# Fitting a nanobody to a cupin domain

The target is a cupin type-2 domain-containing protein from Chloroflexota: MKKLKATIHKFSGHWPLKLRWENQRSRDYHASHVSSVSETWLIGKPEGAENFAMRYYKVGEEGFSRKEQHPYDHGILILHGQGLVHLGDSDHPISQGDVVYIPADMEHQLINTSQEPLGFLCIIPARREKNGAVVWADENIVFD

The starting binder is a 112-residue nanobody: EVQLVESGGGLVQAGGSLRLSCVASGIISEKAALAWYRQPPGNERDWVATILRKRTFYADSVKGRFTVSRDNAKNTLYLQMNSLEPEDTATYYCWDDSRRIWGQGTLVTVSS

The predicted pose of the binder on its target:
Amino acid sequence: MKKLKATIHKFSGHWPLKLRWENQRSRDYHASHVSSVSETWLIGKPEGAENFAMRYYKVGEEGFSRKEQHPYDHGILILHGQGLVHLGDSDHPISQGDVVYIPADMEHQLINTSQEPLGFLCIIPARREKNGAVVWADENIVFD
Amino acid sequence: EVQLVESGGGLVQAGGSLRLSCVASGIISEKAALAWYRQPPGNERDWVATILRKRTFYADSVKGRFTVSRDNAKNTLYLQMNSLEPEDTATYYCWDDSRRIWGQGTLVTVSS
């Protein structure tokens, strides 16, 4: 029988602006010269996730994520703060509690419009096929 | 305490133009957004436009017709509204994201 293994990452931070987990994998990830984006991977390859990965992003004052598009979709839950999301050719206000679904290949960017950090969970596929090979979403990431 | 006061609303025929102003009683931070929202009669408040430093963002329904701008020396946010349609009829509010405060609103009525 296949051995099942579950993981619990205990919350060790403080809501809403100091979110931390025990054993978290984090890095600073810059999308602009104005402020940094931090990225924390909560579920991915080390947890044995085969279908989805889960990340927490914190976008600082005057910050924004990269303007990107990918051959996979994203599920996003805004945990704190407020801002705008660029989706295709449209912009939309977002705030705490909002859920954003981003289809595959849609251009997107999250923009912090306040002086408080914008924080969100982002769910993506854990793996995808690329040129006949399986590529893990957290392959080759260097964490701090 | 900083207050926001909108002005420039009124009655205008379809196809016409108006310029709204929002004057703050104190210094407005450039590091957070200023925005216009509108509330049509009997409806929820809808986002119209945002300015963050020199970047501007617009709701789809107003792109190409409305322009948001700011004058930091005057602590004033502007909304230039062109090619007005009856569906633009609403009370217009300014929003200061850094203080999370609203103005009291200015009514715009667009007749056909």
């Amino acid at each position: 029988m296949k051995k099942l293994k579950a993981t619990i990452h205990k919350f060790s931070g403080h809501w809403p602006l100091k979110l931390r987990w025990e054993n978290q994998r984090s890095r600073d990830y810059h999308a602009s010269h104005v402020s940094s984006v931090s990225e924390t991977w909560l579920i991915g390859k080390p947890e044995g996730a085969e279908n989805f990965a889960m990340r927490y992003y914190k976008v600082g004052e005057e910050g924004f994520s990269r303007k990107e598009q990918h051959p996979y979709d994203h599920g996003i839950l805004i945990l704190h703060g407020q801002g705008l999301v660029h989706l295709g050719d449209s912009d939309h206000p977002i705030s705490q509690g909002d859920v954003v679904y981003i289809p595959a290949d849609m251009e997107h960017q999250l923009i912090n419009t306040s002086q408080e950090p914008l924080g969100f969970l982002c769910i993506i596929p854990a793996r995808r096929e690329k040129n006949g090979a399986v590529v893990w979403a957290d392959e080759n990431i260097v964490f701090d | 305490e900083v207050q926001l006061v909108e002005s420039g609303g009124g009655l205008v025929q379809a196809g016409g133009s108006l310029r709204l102003s929002c004057v703050a009683s104190g210094i407005i931070s450039e590091k957070a957004a200023l925005a216009w929202y509108r509330q049509p009669p009997g409806n929820e408040r809808d986002w119209v436009a945002t300015i963050l430093r020199k970047r501007t963002f617009y709701a789809d329904s107003v792109k190409g017709r409305f322009t948001v701008s700011r004058d930091n020396a005057k602590n004033t946010l502007y909304l230039q509204m062109n090619s007005l349609e009856p569906e633009d009829t609403a009370t217009y509010y300014c929003w200061d994201d850094s203080r999370r405060i609203w103005g009291q609103g200015t009514l715009v009525t667009v007749s056909s």

Residues are numbered sequentially along each chain, not by an antibody scheme. The site combines a hydrophobic patch on the target's strands, around Leu84 and Ile111, with polar loops carrying Glu61, Glu62 and the stretch from Thr113 to Glu116. At the outset, binder Trp47, Thr50 and Phe57 cover the patch, while the three binding loops, CDR1 to CDR3, reach its polar surroundings.

All structures and effects on binding here are predictions, obtained by evaluating computer-built interfaces rather than by measurement. Every mutation is in the binder, and each variant is built from and compared with the best design so far.

## The strand surface and its borders

What does Leu52Ile + Arg55Ala do to CDR2? Leu52 only grazes target Ile111, Asn112 and Thr113, and Arg55 lightly meets target Phe64, Gln109 and Ile111. Predicted affinity decreases sharply, and the starting design stays. The nanobody can no longer be placed reliably, which such faint contacts do not explain.

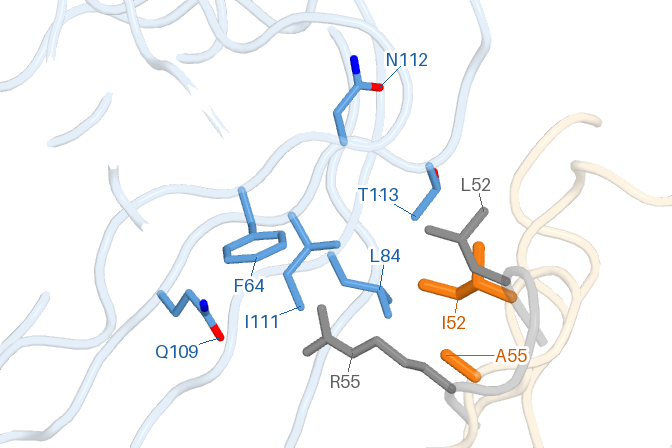
Leu52Ile + Arg55Ala near target Phe64, Ile111 and Thr113, with old side chains in gray, new ones in orange and target residues in blue. Here and below, any dashes link polar atoms that lie close in one sampled model; only those that persist from model to model count as bonds in the text.

How does Phe57Trp + Arg100Lys fare? Phe57 rests on target Leu84 and Ile111, while Arg100 brushes target Gln82 and Glu116. Predicted affinity increases, and both mutations carry forward. Trp57 keeps the old contacts and adds target Asp91 and Thr113, while Lys100 just reaches Gln82. The broader ring may cover the patch better, although other contacts disappear, including binder Ala33's backbone hydrogen bond to target Thr113.

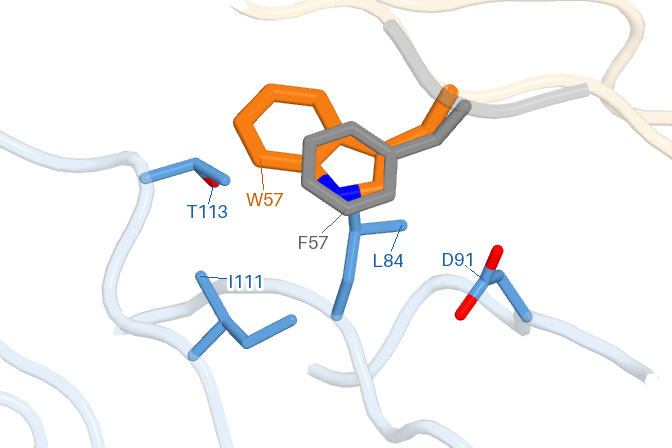
Phe57Trp beside target Leu84, Asp91, Ile111 and Thr113.

What about Arg55Lys + Asp97Asn? Arg55 skims target Glu62, Phe64 and Ile111, and Asp97, in CDR3, hydrogen-bonds to target Gln82. The pair is predicted to be very harmful and is dropped. No dependable binding arrangement emerges. Lysine preserves the positive charge, so the cause may be the loss of arginine's shape or of aspartate's charge.

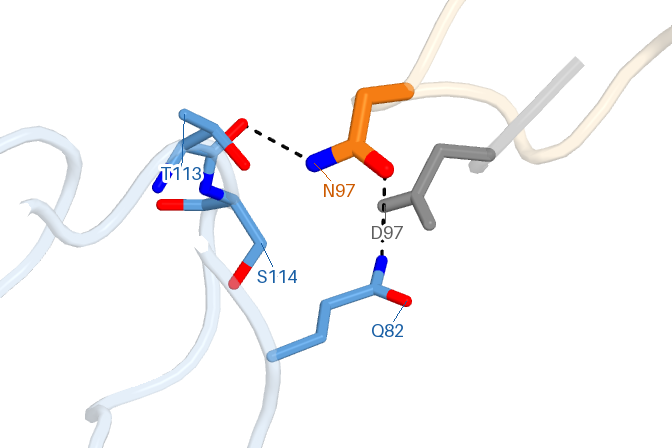
Asp97Asn with target Gln82, Thr113 and Ser114.

Does Ile28Thr + Ser98Ala make a difference? Ile28, in CDR1, has no lasting target contact, and Ser98, in CDR3, hardly reaches target Gln115. The change is predicted to be helpful, making this the best design so far. Neither new side chain adds a contact, and Trp57 leaves target Thr113. However, binder Lys31 now meets target Glu61, Ala32 meets target Gln115, and Ala33 recovers its backbone bond, suggesting an indirect effect on how CDR1 sits.

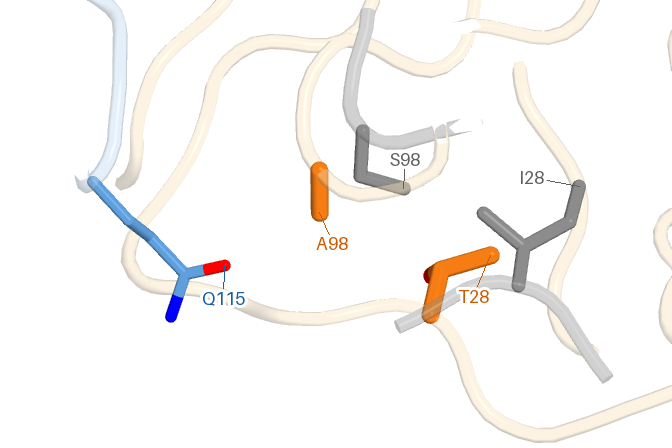
Ile28Thr + Ser98Ala, shown with target Gln115.

## CDR2 and the acidic rim

What happens with Thr50Tyr + Arg55Leu? Thr50 lies against target Leu84, and Arg55 now leans on target Phe64. Predicted affinity decreases greatly, so neither is kept. The modelled placement becomes uncertain. Tyrosine may crowd the patch, and leucine lacks the flat, charged group that lets arginine interact favorably with an aromatic ring.

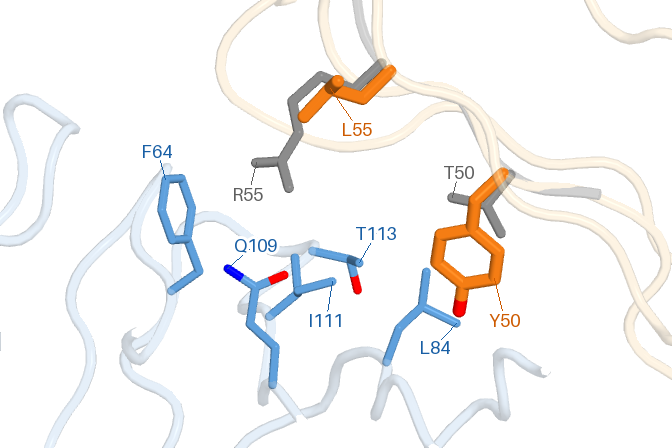
Thr50Tyr + Arg55Leu near target Phe64, Leu84 and Ile111.

Where does Leu52Thr + Lys100Tyr lead? Leu52 touches target Thr113, and Lys100 now forms a salt bridge with target Glu116. A large decrease in predicted affinity rules the variant out. Thr52 retains its neighbor, but Tyr100 trades the bridge for contact with target Gln82. That trade and CDR1's lost backbone bond plausibly outweigh a new bridge from binder Lys54 to target Glu62.

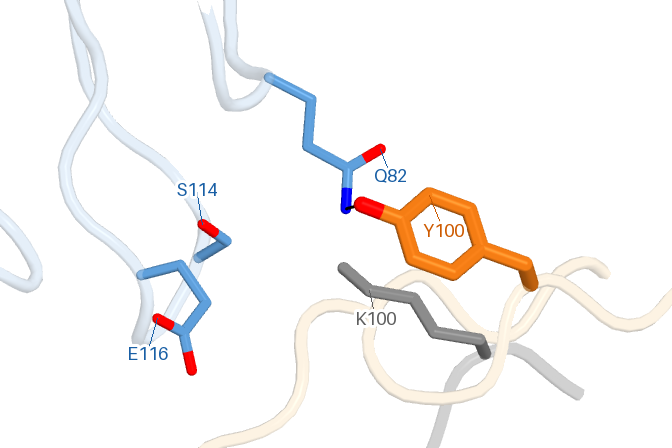
Lys100Tyr among target Gln82, Ser114 and Glu116.

How does the interface respond to Arg53Ile + Trp57Asp? Arg53 pairs its charge with target Glu62, and Trp57 covers target Leu84, Asp91 and Ile111. The variant is predicted to be strongly harmful and is discarded. There is no trustworthy complex to inspect, but removing a salt bridge and placing an acid near target Asp91 could both be costly.

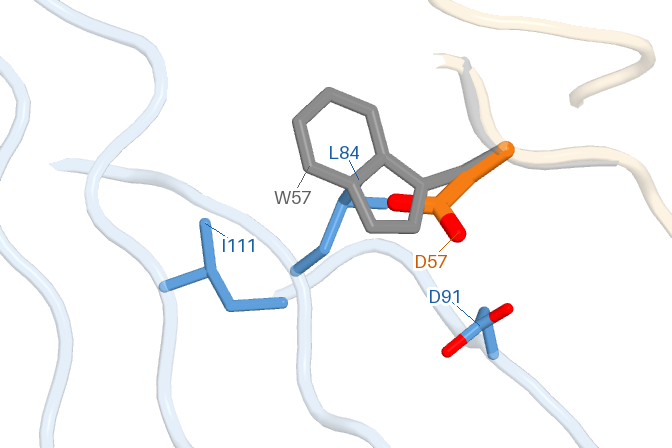
Trp57Asp overlaid on the earlier design's pose, with target Leu84, Asp91 and Ile111.

What if a lysine changes loops, through Ser29Lys + Lys100Asn? Ser29 grazes target Gln115, while Lys100 bridges to target Glu116. Predicted affinity decreases steeply, and the pair is left behind. Lys29 still only grazes Gln115, Asn100 finds no stable partner, and binder Lys31 loses touch with Gln115. Where a positive charge sits appears to matter more than the total.

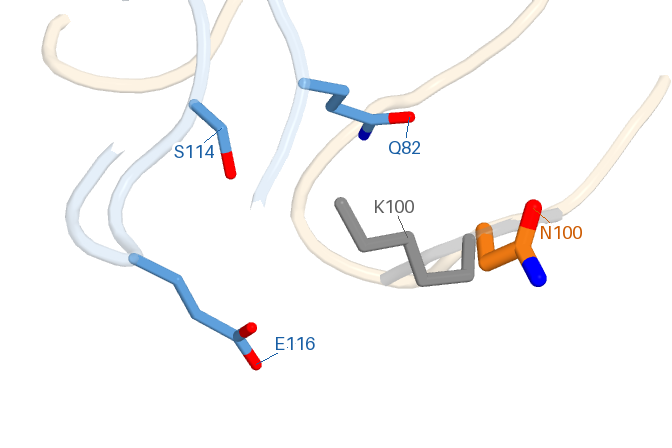
Lys100Asn alongside target Gln82, Ser114 and Glu116.

What comes of Arg53Asn + Arg55Asn? These arginines engage target Glu62 and Phe64, respectively. Replacing them is predicted to be very harmful, so both stay. The variant has no convincing docked position, perhaps because short, neutral asparagine offers neither arginine's reach nor its charge.

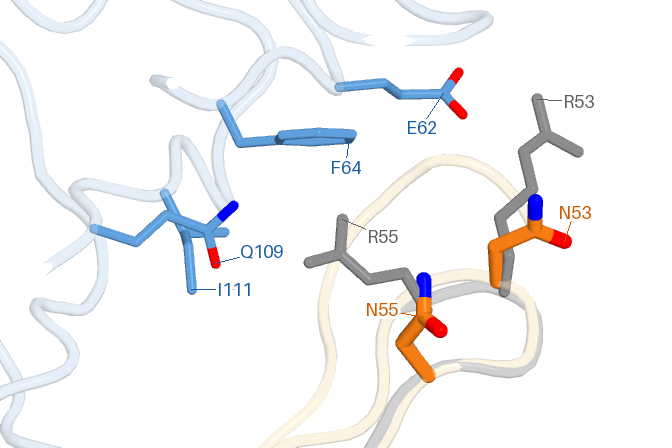
Arg53Asn + Arg55Asn laid onto the earlier design's pose, near target Glu62 and Phe64.

How do the hydrophobic substitutions Arg55Met + Lys100Val perform? The original residues meet target Phe64 and Glu116, respectively. Predicted affinity decreases by a wide margin, and neither is adopted. The binding geometry is unresolved, though removing positive charges beside an acidic rim is a plausible cause.

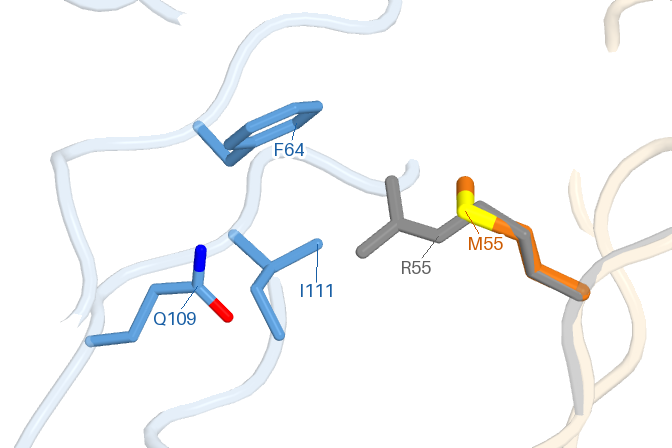
Arg55Met superimposed on the earlier design's pose, with target Phe64, Gln109 and Ile111.

## Along the target's Thr113 loop

What is the effect of Ala32Ser + Asp97Asn? Ala32 sits against target Gln115, while Asp97 now hydrogen-bonds to target Ser114, close to the like-charged Glu116. Predicted affinity decreases, and the best design so far stands. Ser32 only skims Gln115, and Asn97 makes glancing contact with target Gln82 and Thr113. Looser packing may cost more than relieving the repulsion gains.

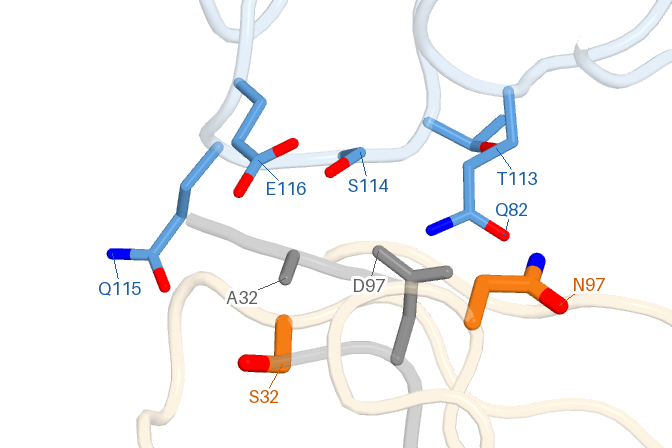
Ala32Ser + Asp97Asn beside target Gln82 and Thr113 through Glu116.

What does Lys31His + Ala98Gln bring? Lys31 lies against target Glu61 and Gln115, and Ala98 brushes the latter. The combination is predicted to be highly harmful and is set aside. Yet His31 hydrogen-bonds to target Glu61 and Glu62, and Gln98 to the backbone of Gln115. These bonds may not repay the loss of lysine's charge, of binder Ala32's packing and of Asp97's hold on target Ser114.

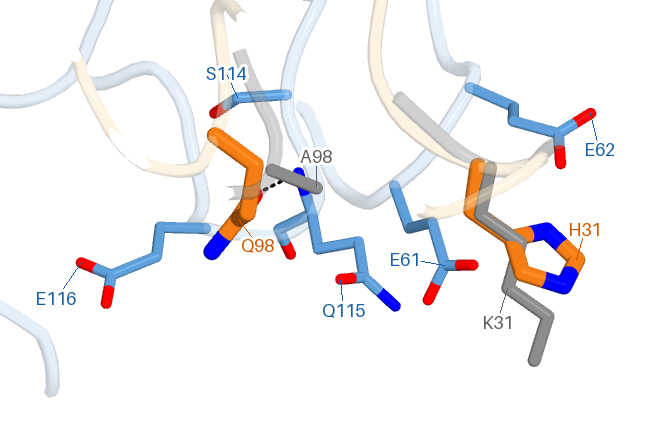
Lys31His + Ala98Gln with target Glu61, Glu62 and Gln115.

How does Ala33Gly + Asp97Tyr turn out? Ala33 touches target Thr113 and bonds to its backbone, while Asp97 holds target Ser114 near Glu116. Predicted affinity increases, and this becomes the best design so far. Gly33 preserves the backbone bond, Tyr97 spreads over target Gln82, Thr113 and Ser114, and binder Lys31 gains a salt bridge to target Glu61. Tyrosine may relieve repulsion while supplying packing that asparagine lacks, though glycine's contribution cannot be separated.

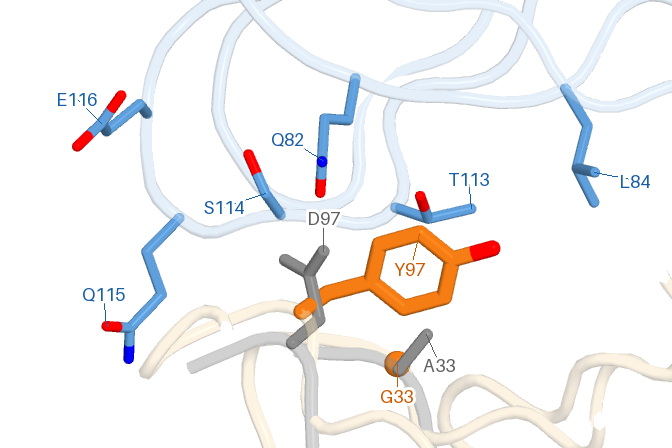
Ala33Gly + Asp97Tyr near target Gln82, Thr113, Ser114 and Glu116.

What follows from Gly33Phe + Tyr97Phe? Gly33 bonds to the backbone of target Thr113, and Tyr97 covers target Gln82, Thr113 and Ser114. Predicted affinity decreases sharply, so the pair is rejected. No reliable placement remains. A ring at position 33 could force the backbones apart, and tyrosine's missing hydroxyl may also matter.

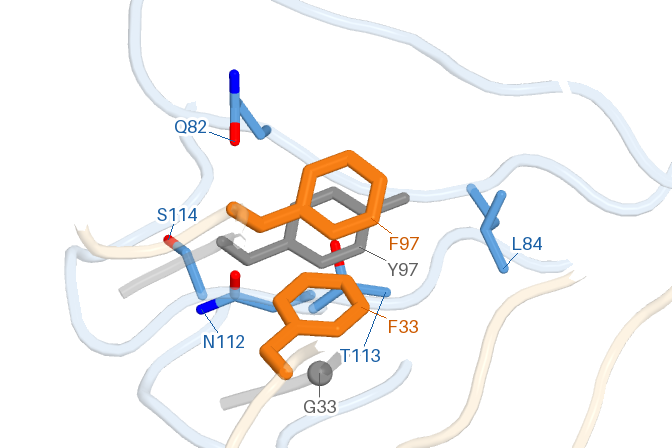
Gly33Phe + Tyr97Phe on the earlier design's pose, beside target Gln82, Thr113 and Ser114.

## The hydrophobic patch and flanking loops

What does Leu52Asn + Trp57Phe change? Leu52 lightly touches target Asn112 and Thr113, while Trp57 spans target Leu84, Asp91 and Ile111. The variant is predicted to be harmful and is not kept. Asn52 only grazes Asn112, Phe57 misses Asp91, and binder Lys31 loses its salt bridge. This fits a preference for the larger ring, although neither comparison of the two rings isolates it.

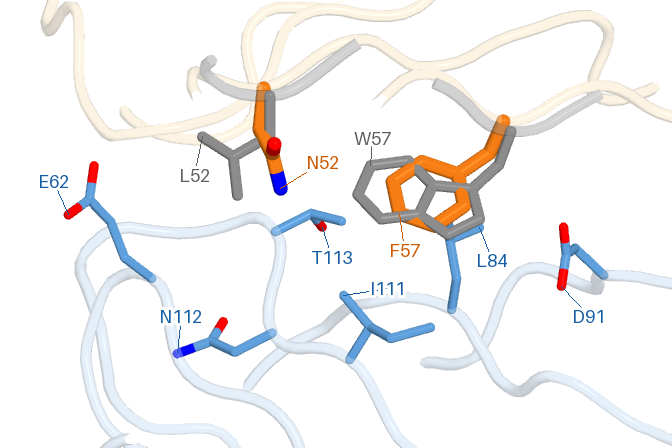
Leu52Asn + Trp57Phe with target Leu84, Asp91, Ile111 and Asn112.

How does CDR1 take Lys31Pro + Gly33Tyr? Lys31 bridges to target Glu61 and touches Glu62, and Gly33 pairs with target Thr113. A large decrease in predicted affinity leaves the best design so far unchanged. The complex is too uncertain to read, but proline removes a charge and restricts the backbone, while tyrosine may be too bulky here.

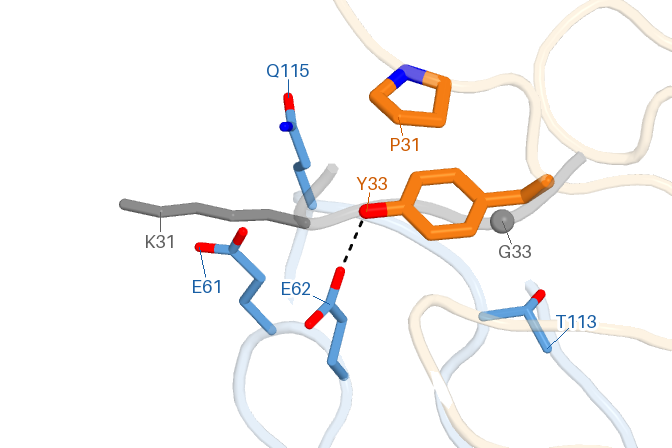
Lys31Pro + Gly33Tyr overlaid on the earlier design's pose, near target Glu61, Glu62 and Thr113.

What about Trp57Leu + Lys100Arg? Trp57 covers the hydrophobic patch and target Asp91, and Lys100 pairs with target Glu116. The mutations are predicted to be very harmful and are dropped. The nanobody has no well-defined position. Since the starting design docks with Arg100, suspicion falls more on the loss of the aromatic ring.

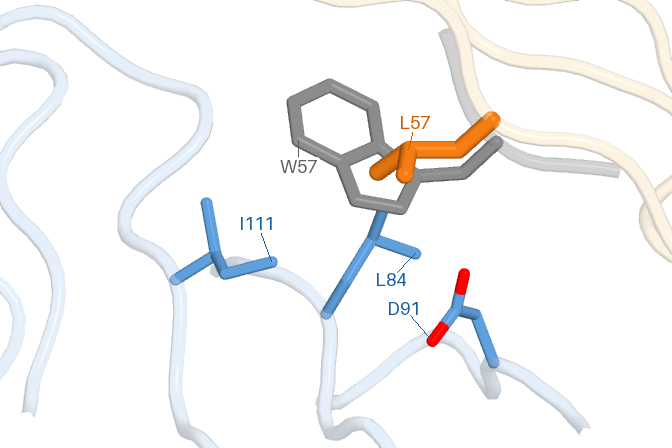
Trp57Leu placed on the earlier design's pose, with target Leu84, Asp91 and Ile111.

What results from Ser29Ala + Lys100Tyr? Ser29 now hydrogen-bonds to target Gln115, and Lys100 bridges to target Glu116. Predicted affinity decreases greatly, and neither mutation is retained. Ala29 loses steady contact, Tyr100 settles against target Gln82, and binder Lys31 gives up its bridge to target Glu61. Extra packing from CDR2 apparently cannot replace these polar links.

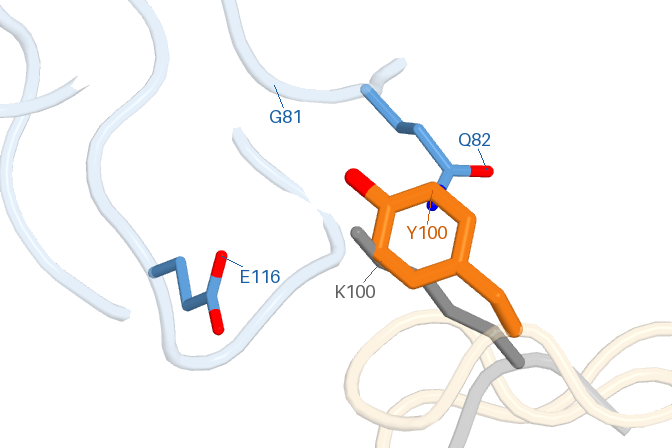
Lys100Tyr beside target Gly81, Gln82 and Glu116.

## What this target wants from a binder

The best design overall carries Ile28Thr + Ala33Gly + Phe57Trp + Asp97Tyr + Ser98Ala + Arg100Lys. Its interface is modelled with confidence, and its predicted affinity is far above that of the start.

Its sequence is: EVQLVESGGGLVQAGGSLRLSCVASGITSEKAGLAWYRQPPGNERDWVATILRKRTWYADSVKGRFTVSRDNAKNTLYLQMNSLEPEDTATYYCWDYARKIWGQGTLVTVSS

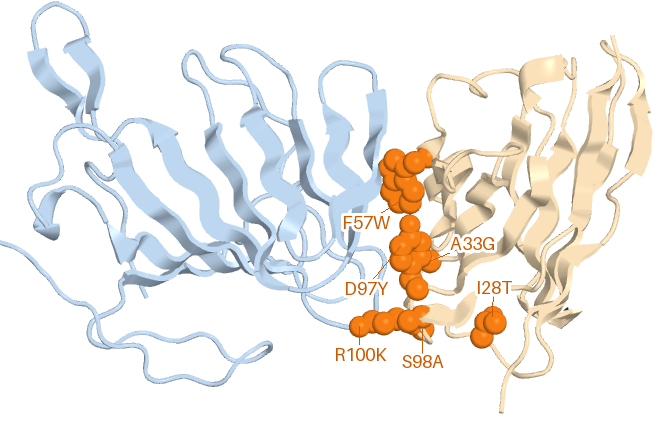
The final complex, with the target in pale blue, the binder in pale orange and side chains that differ from the start as orange spheres.

The predictions favor broad aromatic cover on the strands, with binder Trp47 and Trp57 over target Leu84 and Asp91, and Trp57 also reaching Ile111. Along the target's Thr113 loop, they favor small residues at binder positions 32 and 33, leaving room for the backbone hydrogen bond, with Tyr97 packed alongside and Ser29 bonding to target Gln115. At the rim they favor positive charge, with binder Lys31, Arg53 and Lys100 facing target Glu61, Glu62 and Glu116, respectively.

They argue against bulky rings at binder position 33, acidic or aliphatic residues at 57, and neutral replacements for those charged residues. They also favor keeping binder Arg55 near target Phe64, since every variant that replaces it loses a reliable placement. All the mutations come in pairs, so these preferences for individual positions remain inferences.